Side-chain replacements in a minibinder against tRNA-specific adenosine deaminase

How does a small protein hold a surface where nonpolar side chains lie among lysines and glutamates? This site on tRNA-specific adenosine deaminase, from Bacteria candidate phyla, is largely helical and mixes both chemistries. A partner has to cover the nonpolar parts while accommodating charges of either sign.

Target sequence: MKKDDIYFMHLVLKEAKKAEKLGEIPIGALIVKDGKVIAKSFNKVEKKKSSIMHAEIDALMKAQKKIGSWRLNDCTIYINVEPCLMCTCAIILSRIKRVVFGCRNEKFGGIYSLVDVKNLKLNHKIEITEGVLKEESIKLLKDFFKNLRKKGEVVELV

Starting binder, 82 residues: NEEEEEEELSEEELERIFRKLLELIEELNSIDSDDPDDPETVRIVEELADLRLKIIRNGYAGAFVEYDENGKPYRIVKTRQQ

All structures and binding outcomes here are computed, and none comes from an assay. Each round alters the best design so far, called the parent. At the start, the binder's second helix lies against target Lys3, Ile6, Tyr7 and His10. Its first helix and the following loop meet target Lys14, Lys17, Lys18 and Lys40, and its strands reach target Glu135, Glu136 and Lys139.

Round 1. Introduce V42W and what you get is a steep decline in predicted binding. Val42, in the binder's second helix, only grazes target Tyr7, and with tryptophan there the complex has no reliable placement. The large indole ring may be hard to accommodate, though the valine's faint contact says little about why. The parent stays.

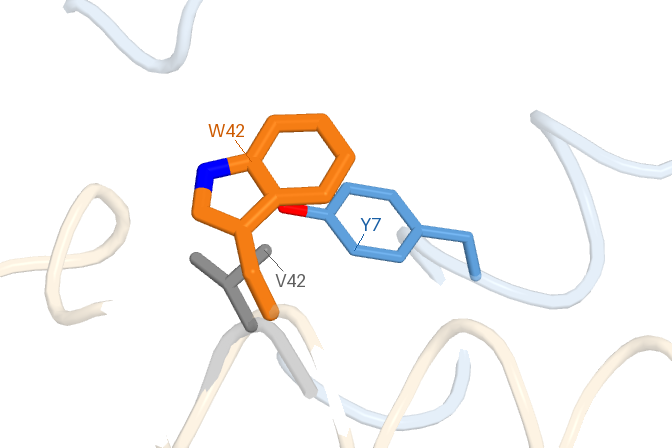
V42W beside target Tyr7, with the old side chain gray, the new one orange and target residues blue. Only one of the repeated predictions is pictured each time, with dashes for its possible hydrogen bonds; the discussion ignores those that don't recur across predictions.

Round 2. The predicted binding call for A49L is a heavy loss. Binder Ala49 nestles against target Lys3, Ile6 and Tyr7, whereas the leucine variant finds no dependable binding position. A methyl group that reaches these neighbors suggests closely spaced helices, which a longer side chain could pry apart. Alanine is kept.

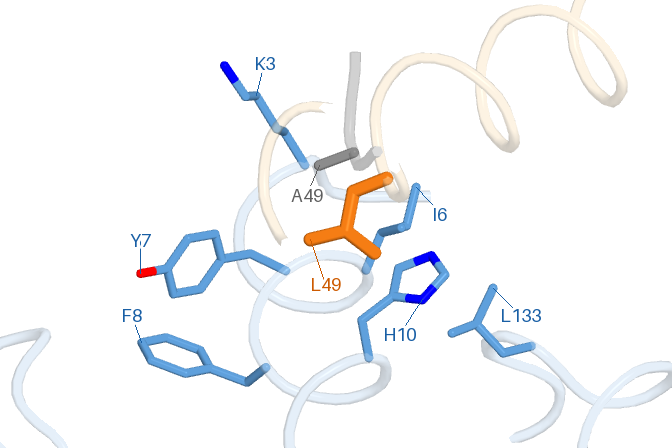
A49L laid onto the parent's pose, near target Lys3, Ile6, Tyr7 and His10.

Round 3. Put simply, L28K+E46D+L48F+A61R is predicted to make this binder stick far less tightly. In the parent, Leu28 lies against target Lys14, Glu46 forms a salt bridge with target Lys3, Leu48 rests on target His10, and Ala61 brushes target Glu135. The variant cannot be placed with confidence. Putting lysine beside lysine and shortening an acid are both plausible costs, but neither is isolated. The set is dropped.

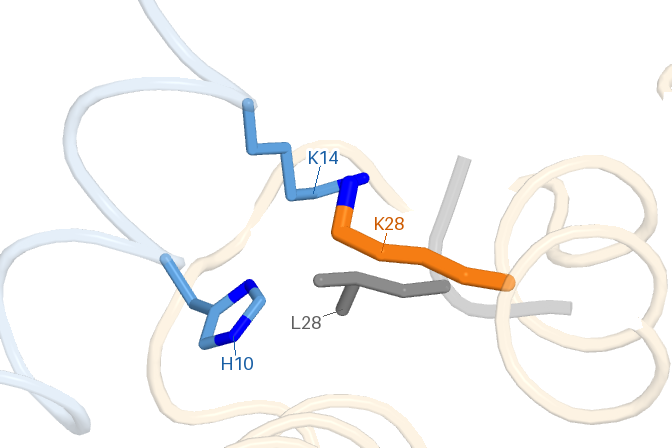
L28K laid onto the parent's pose, with target His10 and Lys14.

Round 4. With V42A, the binder may well bind much less avidly, according to the prediction. Again no trustworthy complex emerges, so Val42 stays. Both shrinking and enlarging it are costly, which its glancing contact with target Tyr7 does not explain. It may instead support the binder's own shape.

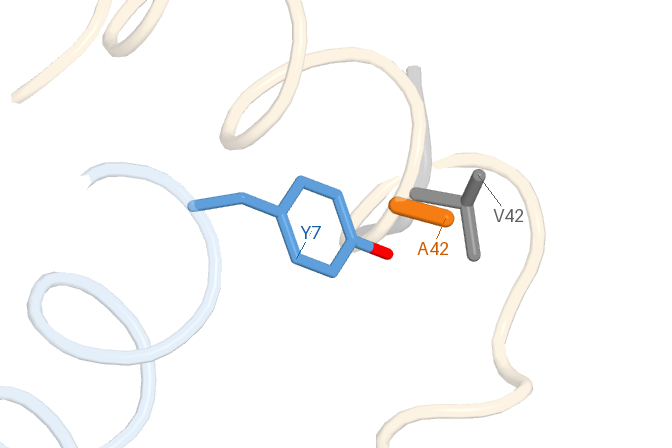
V42A laid onto the parent's pose, beside target Tyr7.

Round 5. Now, when it comes to L28I, predicted binding gets much worse. Leu28, in the binder's first helix, meets target Lys14 through packing and a backbone hydrogen bond, while its isomer leaves the binding position uncertain. Isoleucine branches right next to the backbone, which may suit this stretch of helix poorly. Leucine remains.

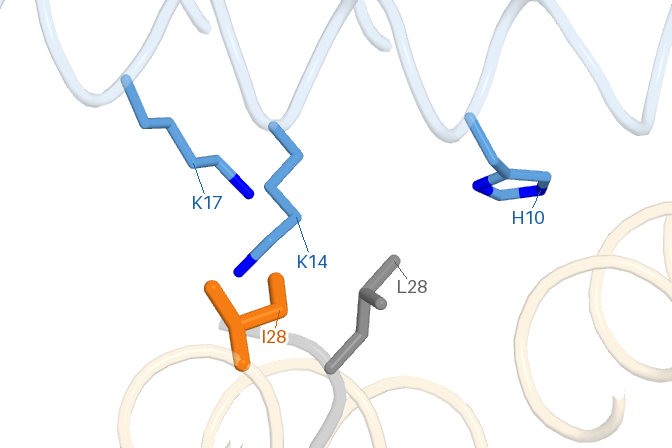
L28I laid onto the parent's pose, with target His10, Lys14 and Lys17.

Round 6. Introduce I56W and the computed result is an improvement in binding. This position on the binder's second helix touches target Met1 before and after, and binder Leu53 now joins it there. The broad indole probably covers the flexible, nonpolar methionine better than isoleucine does. This variant becomes the parent.

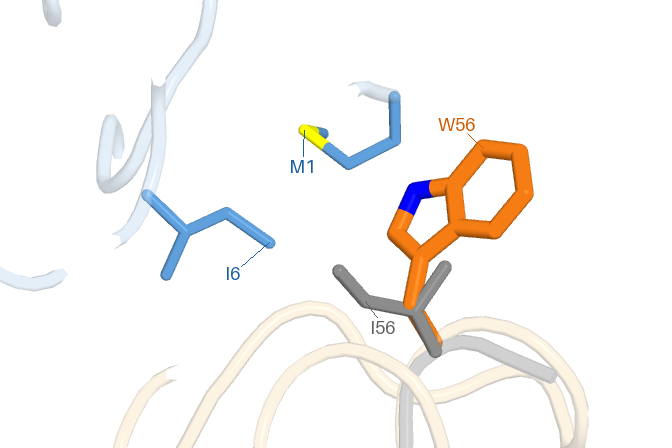
I56W with target Met1 and Ile6.

Round 7. The predicted binding call for P36V is a gain. Pro36, in the binder's loop, sits against target Val37 and Lys40. Valine keeps those partners and also reaches target Leu11. The added nonpolar contact may help, as may freeing the backbone from proline's ring. Val36 is carried forward alongside Trp56.

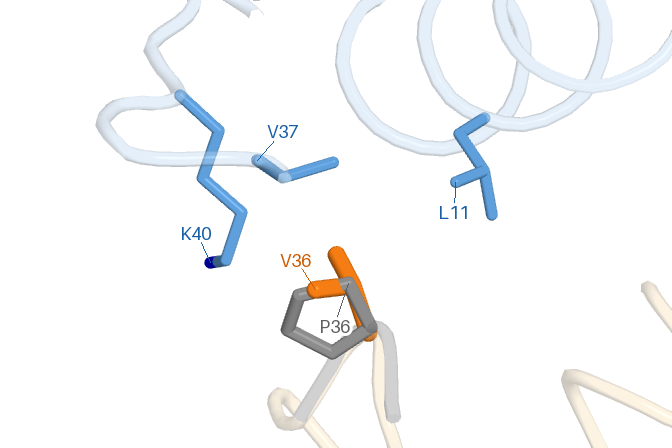
P36V with target Leu11, Val37 and Lys40.

Round 8. Put simply, R52Y makes this binder stick less tightly in the model. Arg52, in the binder's second helix, lies across target Ile6 and Leu133, hydrogen bonds to His10 and pairs its charge with Glu136. Tyrosine preserves the Ile6 and Leu133 packing but gives up the polar links, apparently without enough in return. The parent is unchanged.

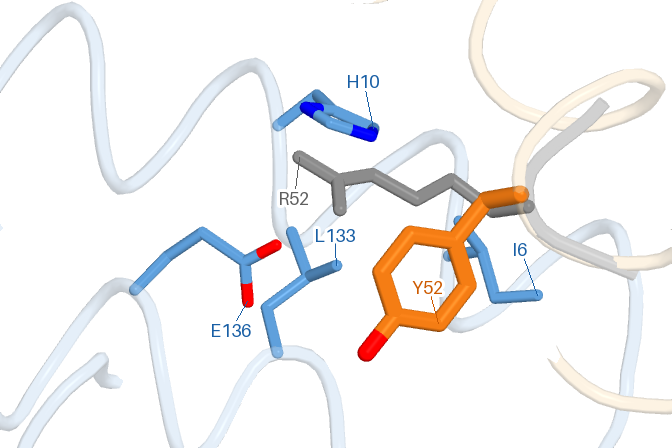
R52Y with target Ile6, His10, Leu133 and Glu136.

Round 9. With G62A, the binder is expected to bind about as before. Gly62, in the binder's first strand, skims target Glu135 and Glu136. Alanine settles against Glu135, as does binder Ala61, but the backbone hydrogen bond from binder Ala63 to target Glu136 disappears. These and other small shifts seem to cancel, and glycine stays.

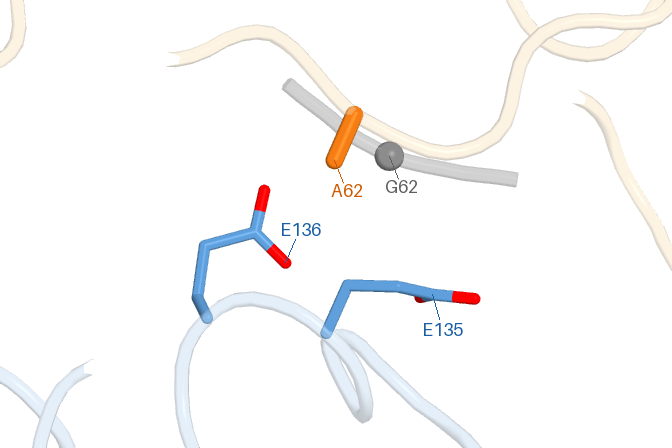
G62A with target Glu135 and Glu136.

Round 10. Now, when it comes to I31T+L48F+A49Q+R52K, modelled binding gets far worse. The parent's Ile31 backbone bonds to target Lys14, while Leu48, Ala49 and Arg52 face the target helix bearing Ile6 and His10. The variant has no credible placement and is discarded. Glutamine may crowd position 49 as leucine seemed to, but the other replacements could equally contribute.

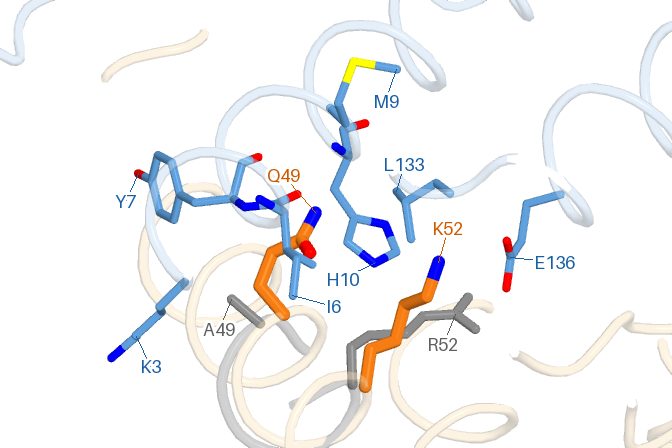
R52K and A49Q laid onto the parent's pose, near target Lys3, Ile6, Tyr7, His10, Leu133 and Glu136.

Round 11. Introduce L48M+R52H+F64E+V65A and what you get is stronger predicted binding. Met48 takes over leucine's contact with target His10, which binder Val45 now touches too. His52 keeps target Ile6 and Leu133 but loses arginine's polar links, so those are dispensable in this combination. On the binder's first strand, Phe64 touched target Lys139; Glu64 lies against it and against target Glu135 and Glu136, despite their like charge. Position 65 still just grazes Lys139, and binder Ile31 loses its backbone bond to target Lys14. These mixed changes do not explain the gain or single out a cause. The whole set enters the parent.

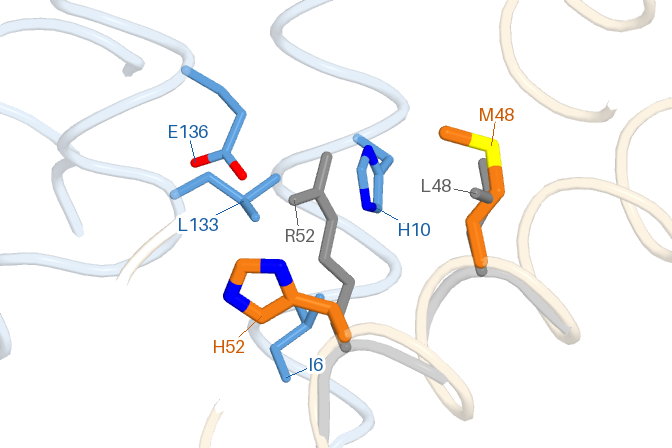
R52H and L48M with target Ile6, His10, Leu133 and Glu136.

Round 12. The computed binding call for L53I is essentially no change. Binder Leu53 touches target Met1 and Ile6, while isoleucine touches Lys3 and Ile6. Trading one neighbor for another appears to be an even exchange, in contrast to the same replacement at position 28. Leu53 stays.

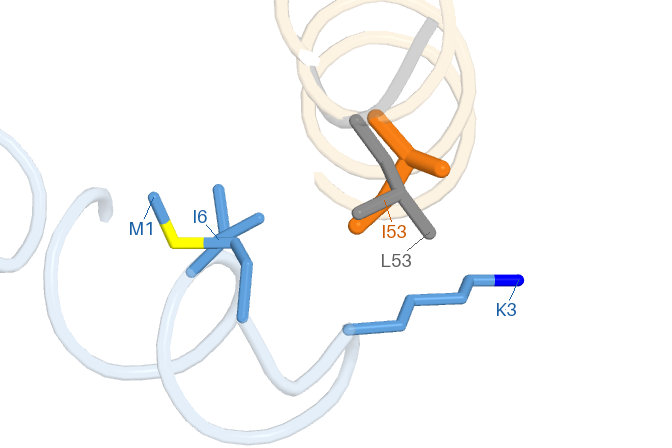
L53I with target Met1, Lys3 and Ile6.

Round 13. Put simply, L28M+D34N+L53M+A65F is expected to make this binder stick much less tightly. In the binder's loop, Asn34 turns aspartate's salt bridges with target Lys18 and Lys40 into neutral hydrogen bonds. Met28 still meets target Lys14, Met53 adds target Lys3, and Phe65 finds no lasting partner. Binder Glu64 gains a salt bridge with target Lys139, but Val45 leaves target His10 and Ala63 loses its bond to target Glu136. No single change clearly accounts for so large a fall, and the parent stands.

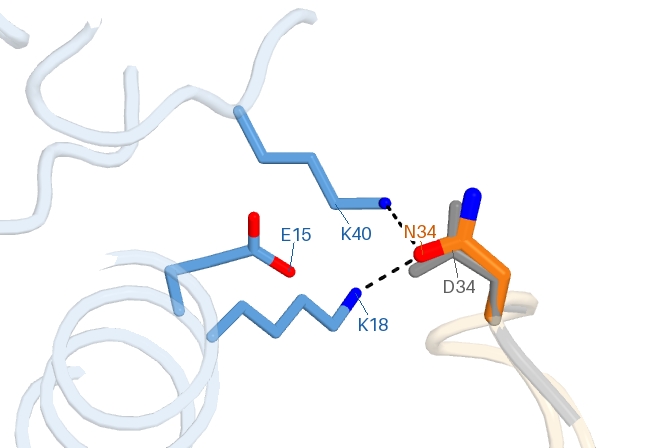
D34N with target Glu15, Lys18 and Lys40.

Round 14. With L28W+D34S+A49V+E64A, the binder may well bind just as before, going by the calculation. Trp28 keeps target Lys14 and reaches Leu11, so position 28 can accept bulk. Val49 retains all of alanine's neighbors, suggesting room for modest growth. Ser34 gives up the salt bridges but keeps the backbone bond to target Lys40, which argues against blaming round 13 on that lost charge alone. Ala64 removes an acid from beside the target's glutamates, and binder Glu66 pairs with target Lys139. Gains may be masking losses, and none of the set is adopted.

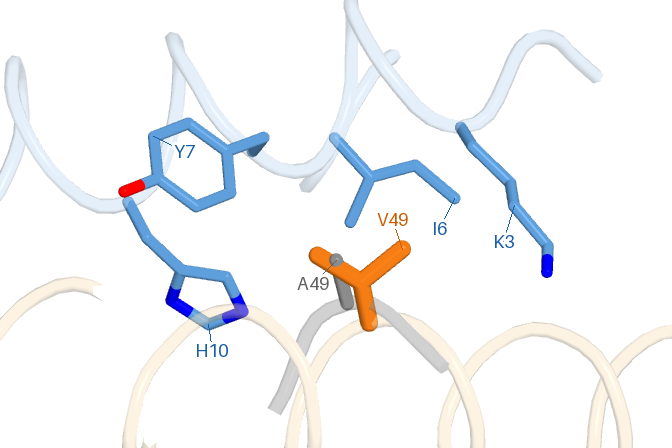
A49V with target Lys3, Ile6, Tyr7 and His10.

Round 15. Now, when it comes to A49S+H52R+A61D+Y67F, predicted binding gets sharply worse. The binder moves to a different position on the target. Ser49 has no stable partner, and Phe67 lacks the hydroxyl with which tyrosine can bond to target Lys17. Arg52 leaves the Ile6 and Leu133 patch for target Glu153 and Lys151, while Asp61 grazes target Lys21. Earlier parents carried arginine, so its return is unlikely to be the whole cause. The set is rejected.

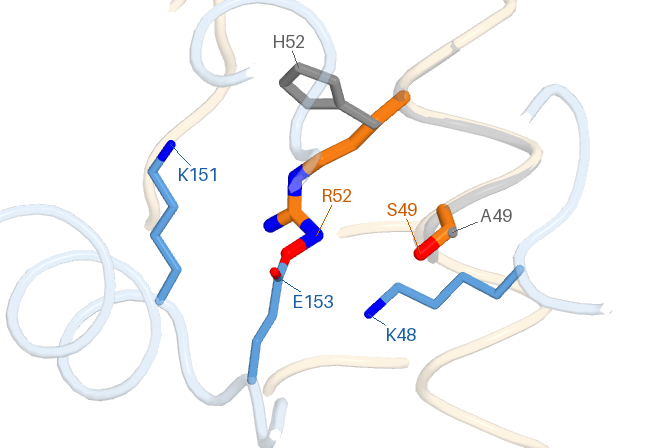
H52R and A49S with the parent laid onto the new pose, near target Lys48, Lys151 and Glu153.

Round 16. Introduce E46L+D50P+A61V+E64N and the forecast is a severe decline in binding. Binder Glu46 and Asp50 both form salt bridges with target Lys3, and neither new residue can do so. Proline also tends to break a helix. Positions 61 and 64 face target Glu135 and Glu136 in the parent, but with no convincing complex their share of the loss is unknown. The parent is retained.

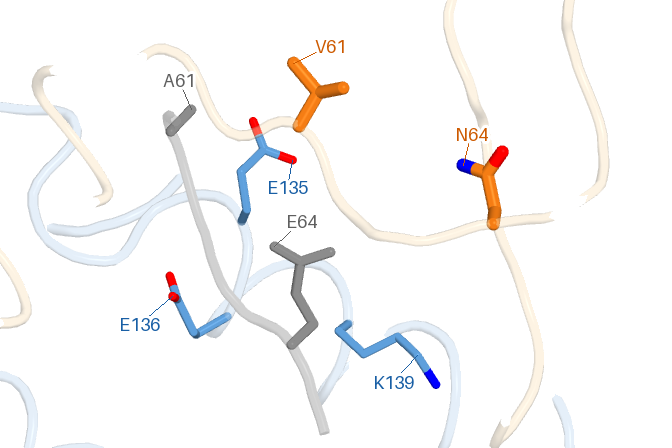
E64N and A61V laid onto the parent's pose, with target Glu135, Glu136 and Lys139.

Round 17. The predicted binding call for V36S is little or no change. Binder Val36 presses against target Leu11, Val37 and Lys40, whereas serine only skims them and Tyr7. Since firm packing seems unnecessary, the gain in round 7 may owe more to removing proline than to adding nonpolar contact. Valine stays.

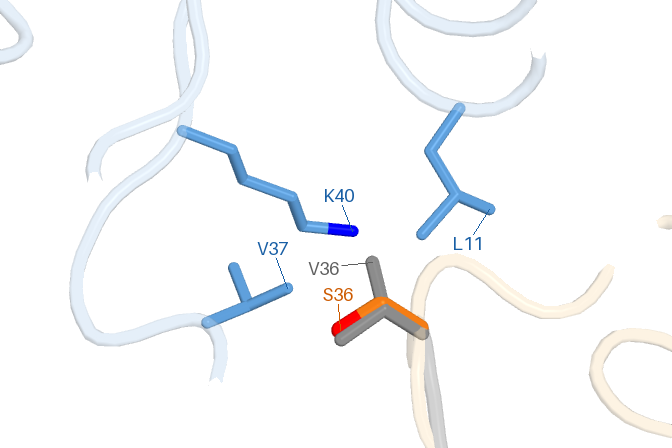
V36S with target Leu11, Val37 and Lys40.

Round 18. Put simply, P73V is predicted to make this binder stick less tightly. Neither residue at this binder loop position holds any contact with the target. Yet binder Val45 loses target His10, and Ala63 and Glu64 lose contacts with target Glu136, although Ile31 regains its bond to Lys14. The effect is presumably indirect, with proline helping to shape the loop beside the strands. Pro73 is kept.

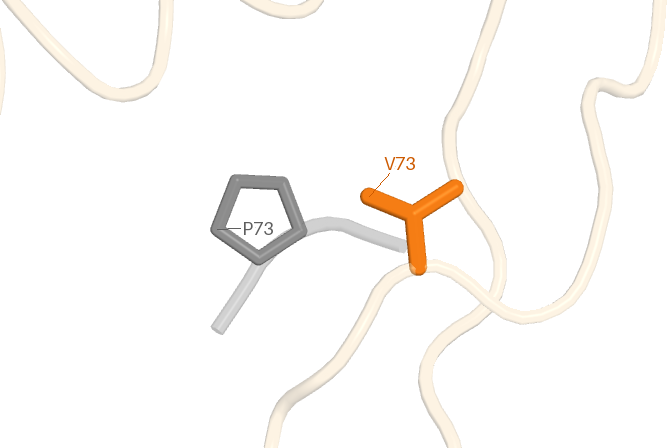
P73V with the parent laid onto the new pose, and no target residue near enough to be drawn.

The best design overall comes from round 11 and carries P36V+L48M+R52H+I56W+F64E+V65A. Its predicted binding is far better than the starting binder's, and its interface is modelled with confidence.

Final binder: NEEEEEEELSEEELERIFRKLLELIEELNSIDSDDVDDPETVRIVEEMADLHLKIWRNGYAGAEAEYDENGKPYRIVKTRQQ

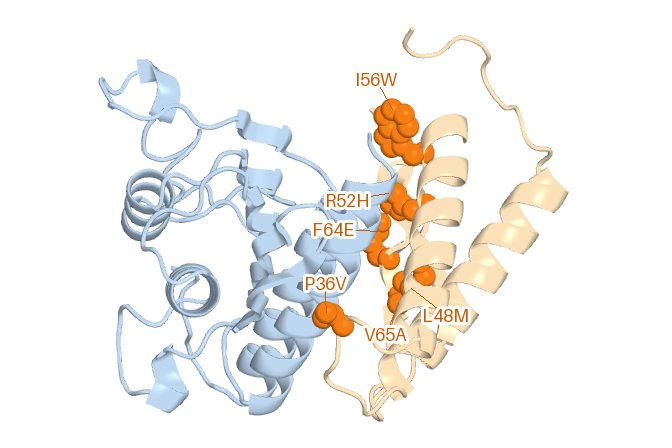
The whole final complex, with the target pale blue, the binder pale orange and side chains that differ from the start as orange spheres.

What does this target want? The predictions favor a close-fitting helix against target Ile6, Tyr7 and His10, with binder Val42 and Val45 preserved and a small residue at position 49: alanine, or possibly valine. They favor tryptophan at 56 over target Met1, with leucine or isoleucine at 53. Met48 against target His10 and His52 against target Ile6 and Leu133 are supported only as a package with Glu64 and Ala65.

Around that center, the favored design sets Glu46 and Asp50 against target Lys3, Asp34 against target Lys18 and Lys40, and the hydrogen bonding side chains Asn29 and Tyr67 against target Lys17, though none is tested alone. Leucine suits position 28 beside target Lys14, and valine or serine suits loop position 36.

The predictions argue against leucine at 49, isoleucine at 28, tyrosine at 52, and either alanine or tryptophan at 42. Proline is disfavored at 36 and suspect within the second helix, yet worth keeping at 73, even though it makes no steady contact with the target there.